The target is a GYD family protein from Methylocaldum marinum.

Target sequence: MSLRPAEPSTSWSVRVSPDAFHVAYPLPCDLVSNTAEGLIMAIYIVLNQFTDQGVRALKDTTKRADTIREMARKLGVTTKAFYWTLGDYDVVDIFDAPDDASIAALVASIGAAGNVRTQTLRAFSEEEMNGIIAKLG

Starting nanobody, numbered sequentially along the chain: QVQLQESGGGLVQAGGSLRLSCAASGTISDILFMGWYRQAPGKERELVAGITSSGTTIYADSVKSRFTISRDNAKNTVYLQMNSLKPEDTAVYYCAAVSGSNLGGLYWGQGTQVTVSS

Every structure and outcome here is computed rather than measured, so each statement about binding is a prediction drawn from a modeled interface.

The first variant makes the change F33I in the nanobody's CDR1, and it underperforms the starting design in silico by a wide margin. F33 rests against A105, an alanine in one of the target's helices. With isoleucine there, the model cannot place the nanobody with confidence. Both side chains are hydrophobic, so the likely issue is shape: a flat ring can cover an alanine's methyl group in a way that a shorter, branched chain may not. The starting design remains the incumbent, the best design so far and the base for the next change.

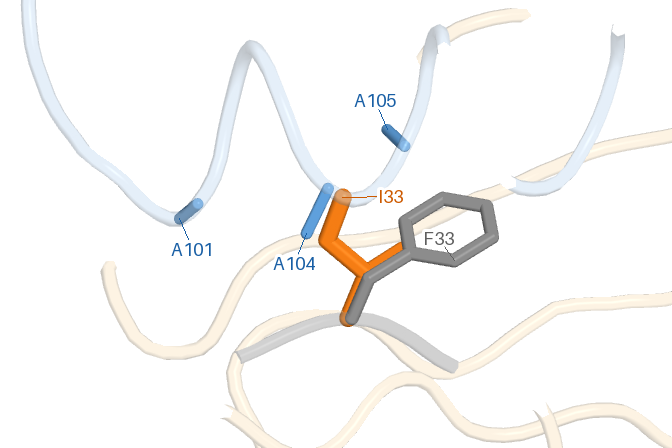
F33I laid onto the earlier pose, with the old side chain in gray, the new one in orange and target residues A101, A104 and A105 in blue. The close-ups each come from a single predicted structure, whose polar contacts are dashed; the discussion ignores those that don't recur across predictions.

F33M also falls far below the incumbent in silico. The ring that meets target A105 gives way to a flexible, unbranched chain, and again no reliable binding arrangement emerges. Methionine is longer than isoleucine and can adapt to its surroundings, which suggests that reach and hydrophobicity together are still not enough to replace the ring.

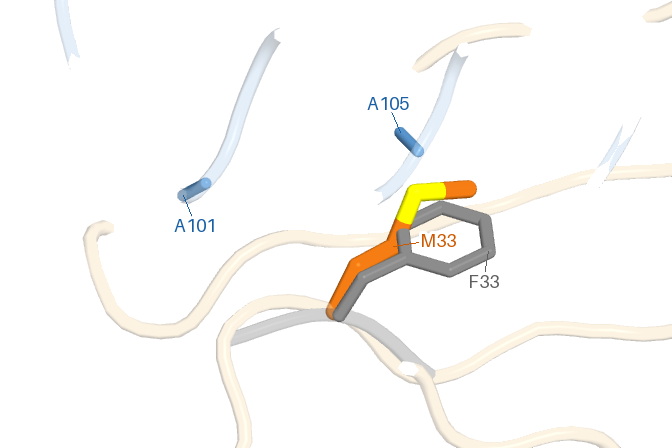
F33M superimposed on the earlier pose, beside target A101 and A105.

Pairing F33M with G104P in CDR3 gives a variant that underperforms heavily in silico. In the incumbent, binder G104 only grazes target V107, T118 and T120. Proline would restrict the loop there and remove a backbone NH, but the placement of this variant is too uncertain to show any such effect. Since F33M produces a large drop by itself, we learn only that G104P does not rescue it.

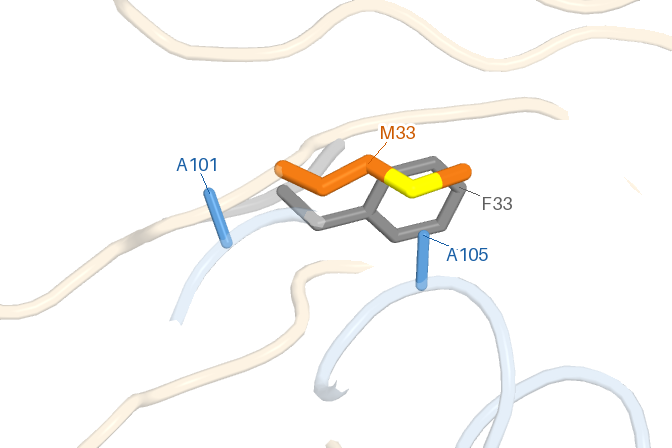
The F33M change from this variant, laid onto the earlier pose near target A101 and A105.

The next variant combines L32P in CDR1 with I58R in CDR2, and its in silico performance is far below the incumbent's. Binder L32 normally lies against target D100, A101 and A104, while I58 meets K74 and L75 on another helical stretch. The model finds no convincing fit for the pair. Proline could distort CDR1, and arginine brings a positive charge close to the target's lysine. Either could be responsible.

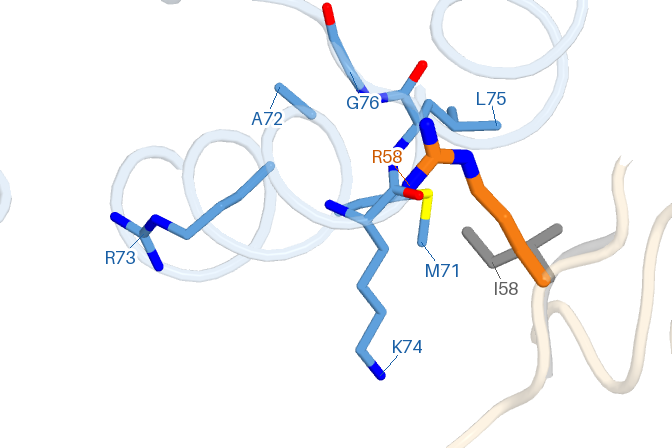
I58R placed on the earlier pose, alongside target M71, K74, L75 and their neighbors.

With F33V, the nanobody underperforms sharply in silico. Valine offers even less surface than isoleucine to stand in for the ring at target A105, and the complex is not modeled reliably. The result fits the inference that this position needs a broad face to lay against the helix.

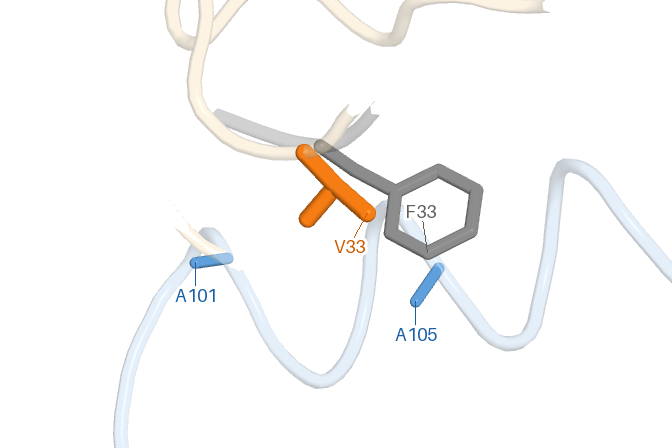
F33V overlaid on the earlier pose, with target A101 and A105.

T52S, in CDR2, underperforms the incumbent in silico by a large margin. Binder T52 touches target A101, and serine keeps its hydroxyl while dropping its methyl group. That small deletion leaves the model unsure where the nanobody sits. The methyl may supply a close nonpolar fit against the alanine, or the branching may steady the loop, but there is no dependable structure to distinguish these ideas.

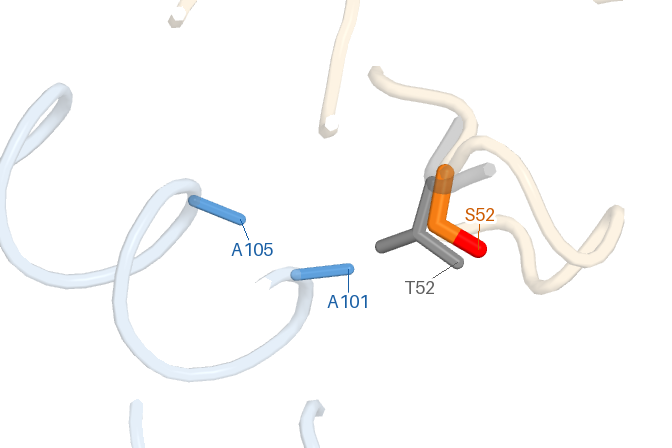
T52S shown on the earlier pose, next to target A101 and A105.

Changing L32F and F33W together leaves the design far behind in silico. The original pair covers target D100, A101, A104 and A105, whereas the bulkier pair yields no trustworthy arrangement. Two enlarged neighbors may crowd the helix. Because they arrive together, this variant does not establish whether tryptophan alone could serve at position 33.

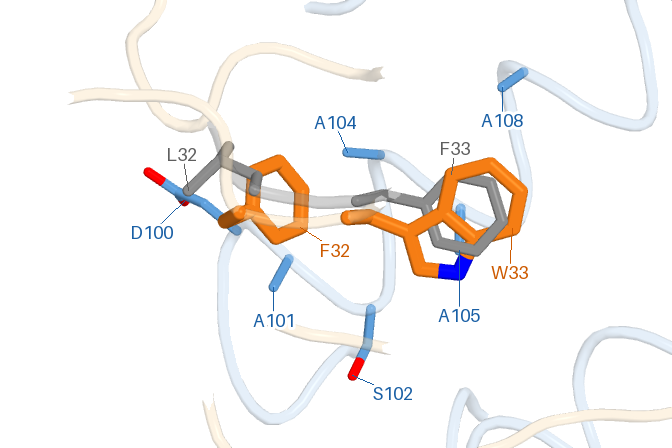
L32F and F33W laid onto the earlier pose, facing target D100, A101, A104, A105 and A108.

V98W, in CDR3, underperforms in silico, though less severely. Binder V98 contacts target A104. Tryptophan keeps that contact and extends to V107 and A108, and the nanobody shifts on the target. The added contacts bring no net benefit, perhaps because accommodating so large a ring compromises the fit elsewhere. The starting design is still the incumbent.

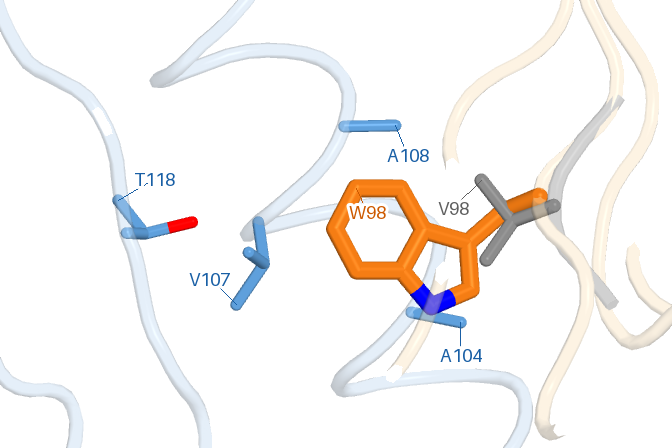
V98W with the old binder laid onto the new pose, near target A104, V107, A108 and T118.

F33Y outperforms the incumbent in silico by a wide margin. Where phenylalanine meets only target A105, tyrosine spreads across A104, A105 and A108. The nanobody settles differently as well: framework residue R45 gains a hydrogen bond to the backbone of target A112, and binder I58 reaches target M71 as binder L47 loses contact with it. Alanines leave a helix surface low and open, which plausibly suits a flat ring. The added hydroxyl makes no identified hydrogen bond to the target, so the gain may come from the overall reseating. This variant becomes the incumbent.

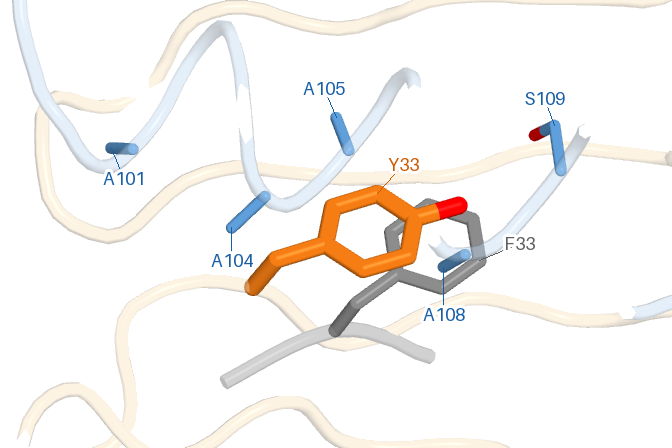
F33Y beside target A101, A104, A105, A108 and S109.

On that new base, L32I with Y33M underperforms badly in silico. The changes alter the leucine that meets target D100, A101 and A104 and remove the ring spanning A104, A105 and A108. No well-defined complex results. Methionine at position 33 has already caused a large drop alone, so it is the likelier cause, and the effect of L32I stays unknown.

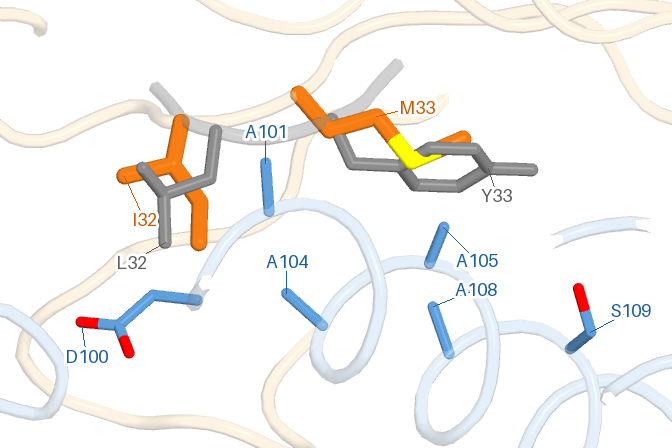
L32I and Y33M by target D100, A101, A104, A105, A108 and S109.

Two CDR3 changes, G104N and L106A, together outperform the incumbent in silico. Binder G104 has no consistent contact with the target, but N104 engages a target strand. Its backbone hydrogen-bonds to T118, and it also lies against Q119 and hydrogen-bonds to the backbone of T120. At binder position 106, alanine preserves the leucine's contact with target A108.

As the nanobody shifts, the backbone of its L103 gains a hydrogen bond to target T120, and its Y37 and V98 both reach A108. Asparagine's amide is well suited to the polar groups along a strand, and the smaller residue at 106 may let the helix come closer. Neither change is tested alone, so the credit belongs to the pair. The incumbent now carries F33Y, G104N and L106A.

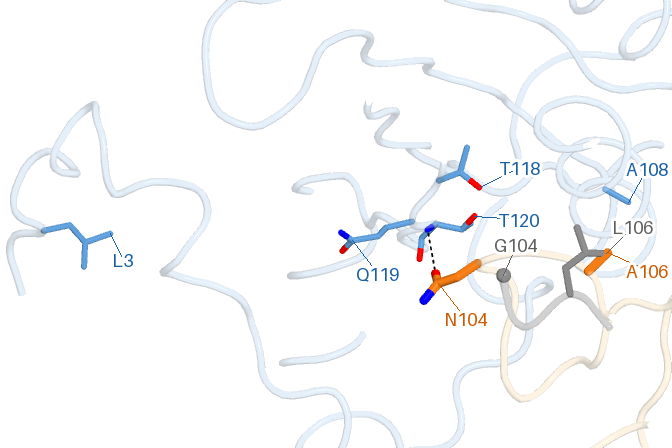
G104N and L106A with target A108, T118, Q119 and T120.

Y33L underperforms this incumbent steeply in silico. Leucine retains only target A105 from the patch that tyrosine covers, giving up A104 and A108. The nanobody moves, its V98 and A106 both lose A108, and its Y59 loses a backbone hydrogen bond to target K74. New contacts from binder Y37 to the backbone of target S109 and from binder R45 to target A112 do not compensate. The ring at 33 appears to set the position of the wider interface as well as making contacts of its own.

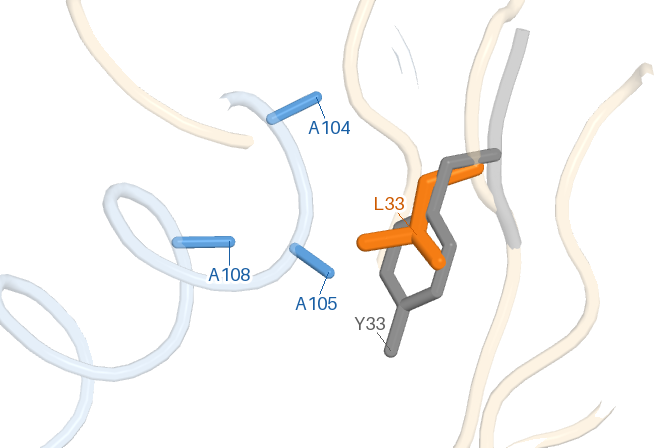
Y33L with the old binder superimposed on the new pose, beside target A104, A105 and A108.

A variant carrying L32H and V98L underperforms in silico. Histidine merely brushes target D100, where leucine sits against D100, A101 and A104. At binder position 98, leucine keeps target A104 and A108 and adds V107. In the shifted complex, binder Y33 loses A108, and Y37 gives up its contact and hydrogen bond with S109 for a bond to the backbone of A105. Binder L47 and T52 pick up target A105 and D100, respectively. A polar ring may suit the alanines less well than L32 does, but the two changes cannot be separated.

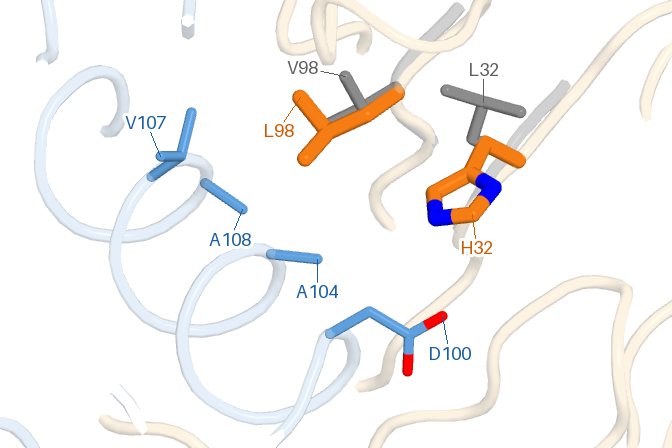
L32H and V98L with the old binder laid onto the new pose, near target D100, A104, V107 and A108.

L32F combined with G105Y drops far below the incumbent in silico. Binder L32 fits against target D100, A101 and A104, and binder G105 in CDR3 only skims V107. With rings at both sites, the model cannot settle on a placement. Phenylalanine may be too bulky, or the loop may need glycine's small size and flexibility. Both variants containing L32F fare poorly, but each has a second change that could explain it.

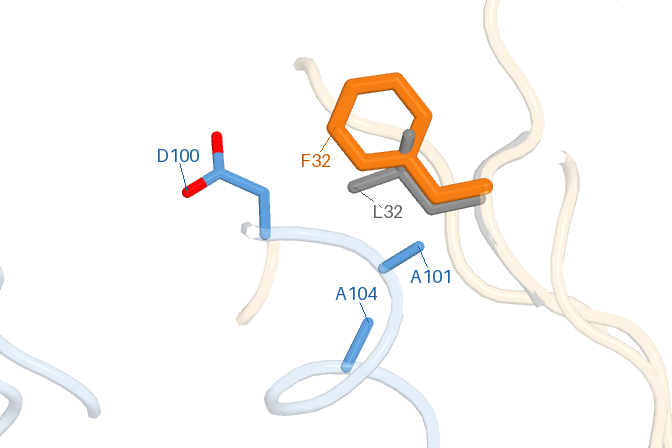
The L32F change next to target D100, A101 and A104.

The reversion Y33F performs about level with the incumbent in silico. Phenylalanine now covers the same target residues as tyrosine, A104, A105 and A108, and binder Y37 gains a hydrogen bond to the backbone of target S109. This qualifies the earlier gain from F33Y, since the hydroxyl seems dispensable once G104N and L106A are present. Those changes may help hold the nanobody where either ring can cover the patch. With no clear advantage to switching, the incumbent keeps Y33.

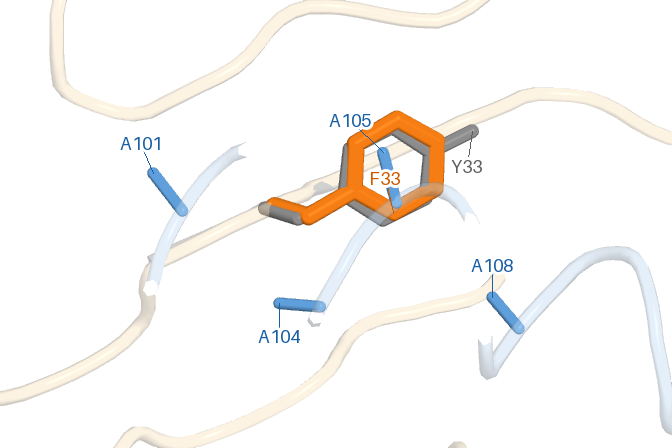
Y33F against target A101, A104, A105 and A108.

V98M makes no appreciable difference in silico. Methionine keeps valine's contacts with target A104 and A108 and adds V107, while the nanobody shifts and its Y37 loses A108. A flexible chain may be easier to accommodate here than tryptophan, although the two are tested on different backgrounds. Every larger residue tried at 98 reaches V107 without an improvement to show for it, and valine stays.

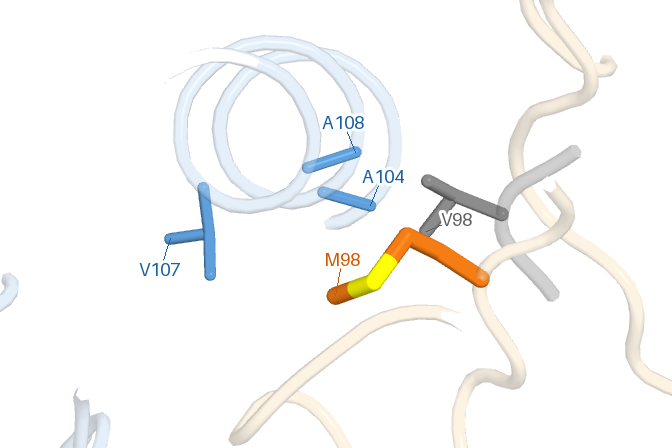
V98M near target A104, V107 and A108.

In CDR2, Y59Q roughly matches the incumbent in silico. Binder Y59 hydrogen-bonds to target K74 through its backbone, whereas Q59 has only a glancing contact with that lysine. The unchanged outcome suggests that neither this bond nor the tyrosine ring contributes much. The change is not carried forward.

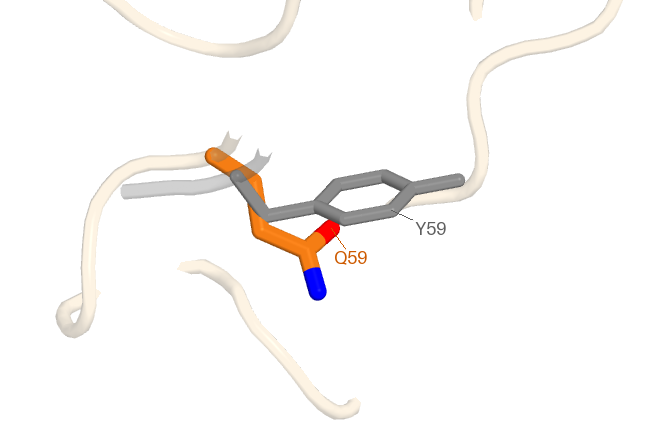
Y59Q, with no target residue close enough to be drawn.

S53P, also in CDR2, underperforms in silico. Serine has just a light touch on target A101, and proline makes no consistent contact. Elsewhere, binder L32 loses target A104. Proline's constraint on the backbone may disturb how CDR2 and the neighboring CDR1 sit together, which would explain a cost at a position with so little direct contact.

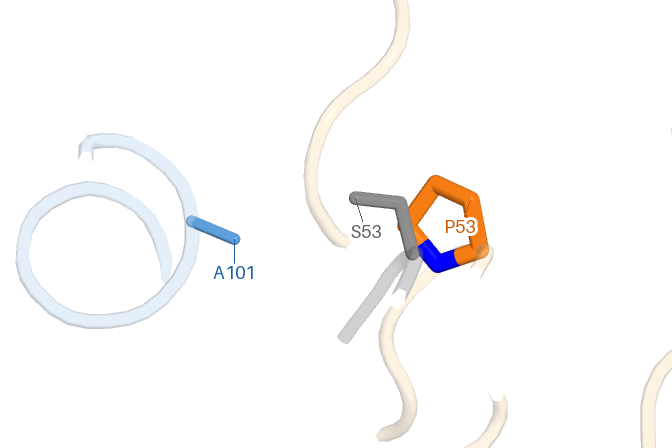
S53P beside target A101.

The best design overall carries F33Y, G104N and L106A. It far outperforms the starting nanobody in silico, and its interface is predicted with confidence.

Final sequence: QVQLQESGGGLVQAGGSLRLSCAASGTISDILYMGWYRQAPGKERELVAGITSSGTTIYADSVKSRFTISRDNAKNTVYLQMNSLKPEDTAVYYCAAVSGSNLNGAYWGQGTQVTVSS

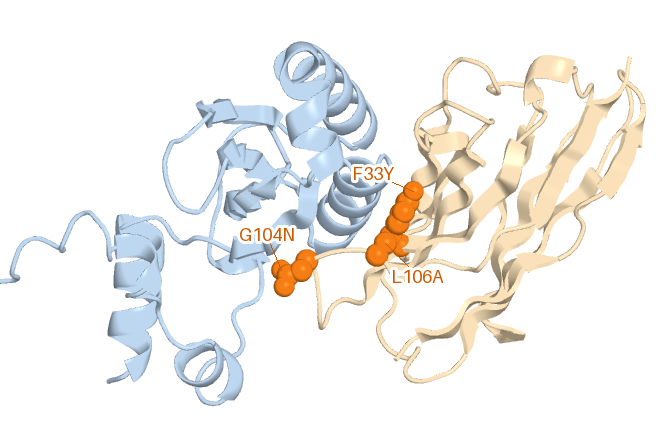
The whole final complex, with the target in pale blue, the binder in pale orange and the side chains changed from the start as orange spheres.

The predictions favor a binder that closely covers the target's alanine-rich helix, especially A101, A104, A105 and A108. Binder position 33 is central and prefers tyrosine or phenylalanine, with the two comparable once the CDR3 changes are in place. Around it, the favored design keeps leucine at 32, threonine at 52 and a modest hydrophobic side chain at 98, where valine suffices and methionine is tolerated. In CDR3, the models favor asparagine at 104 paired with alanine at 106, which lets binder L103 and N104 hydrogen-bond to the target strand at T118 and T120.

The remaining contacts are modeled but largely untested. Framework residues Y37, R45 and W108 meet the target from A108 to A112, and binder E44 hydrogen-bonds to target N115. Binder L47 and I58 supply nonpolar surface for target M71, K74 and L75, while binder D61 forms a salt bridge with K74. Position 59 tolerates glutamine.

The predictions argue against aliphatic side chains or methionine at 33, serine at 52, proline at 53 and tryptophan at 98. Replacing L32, I58 or G105 deserves caution, although that evidence comes only from paired changes. Overall, the models favor a flat ring over the alanines and hydrogen bonds along the strand, and they give no reward for extra bulk that simply reaches target V107.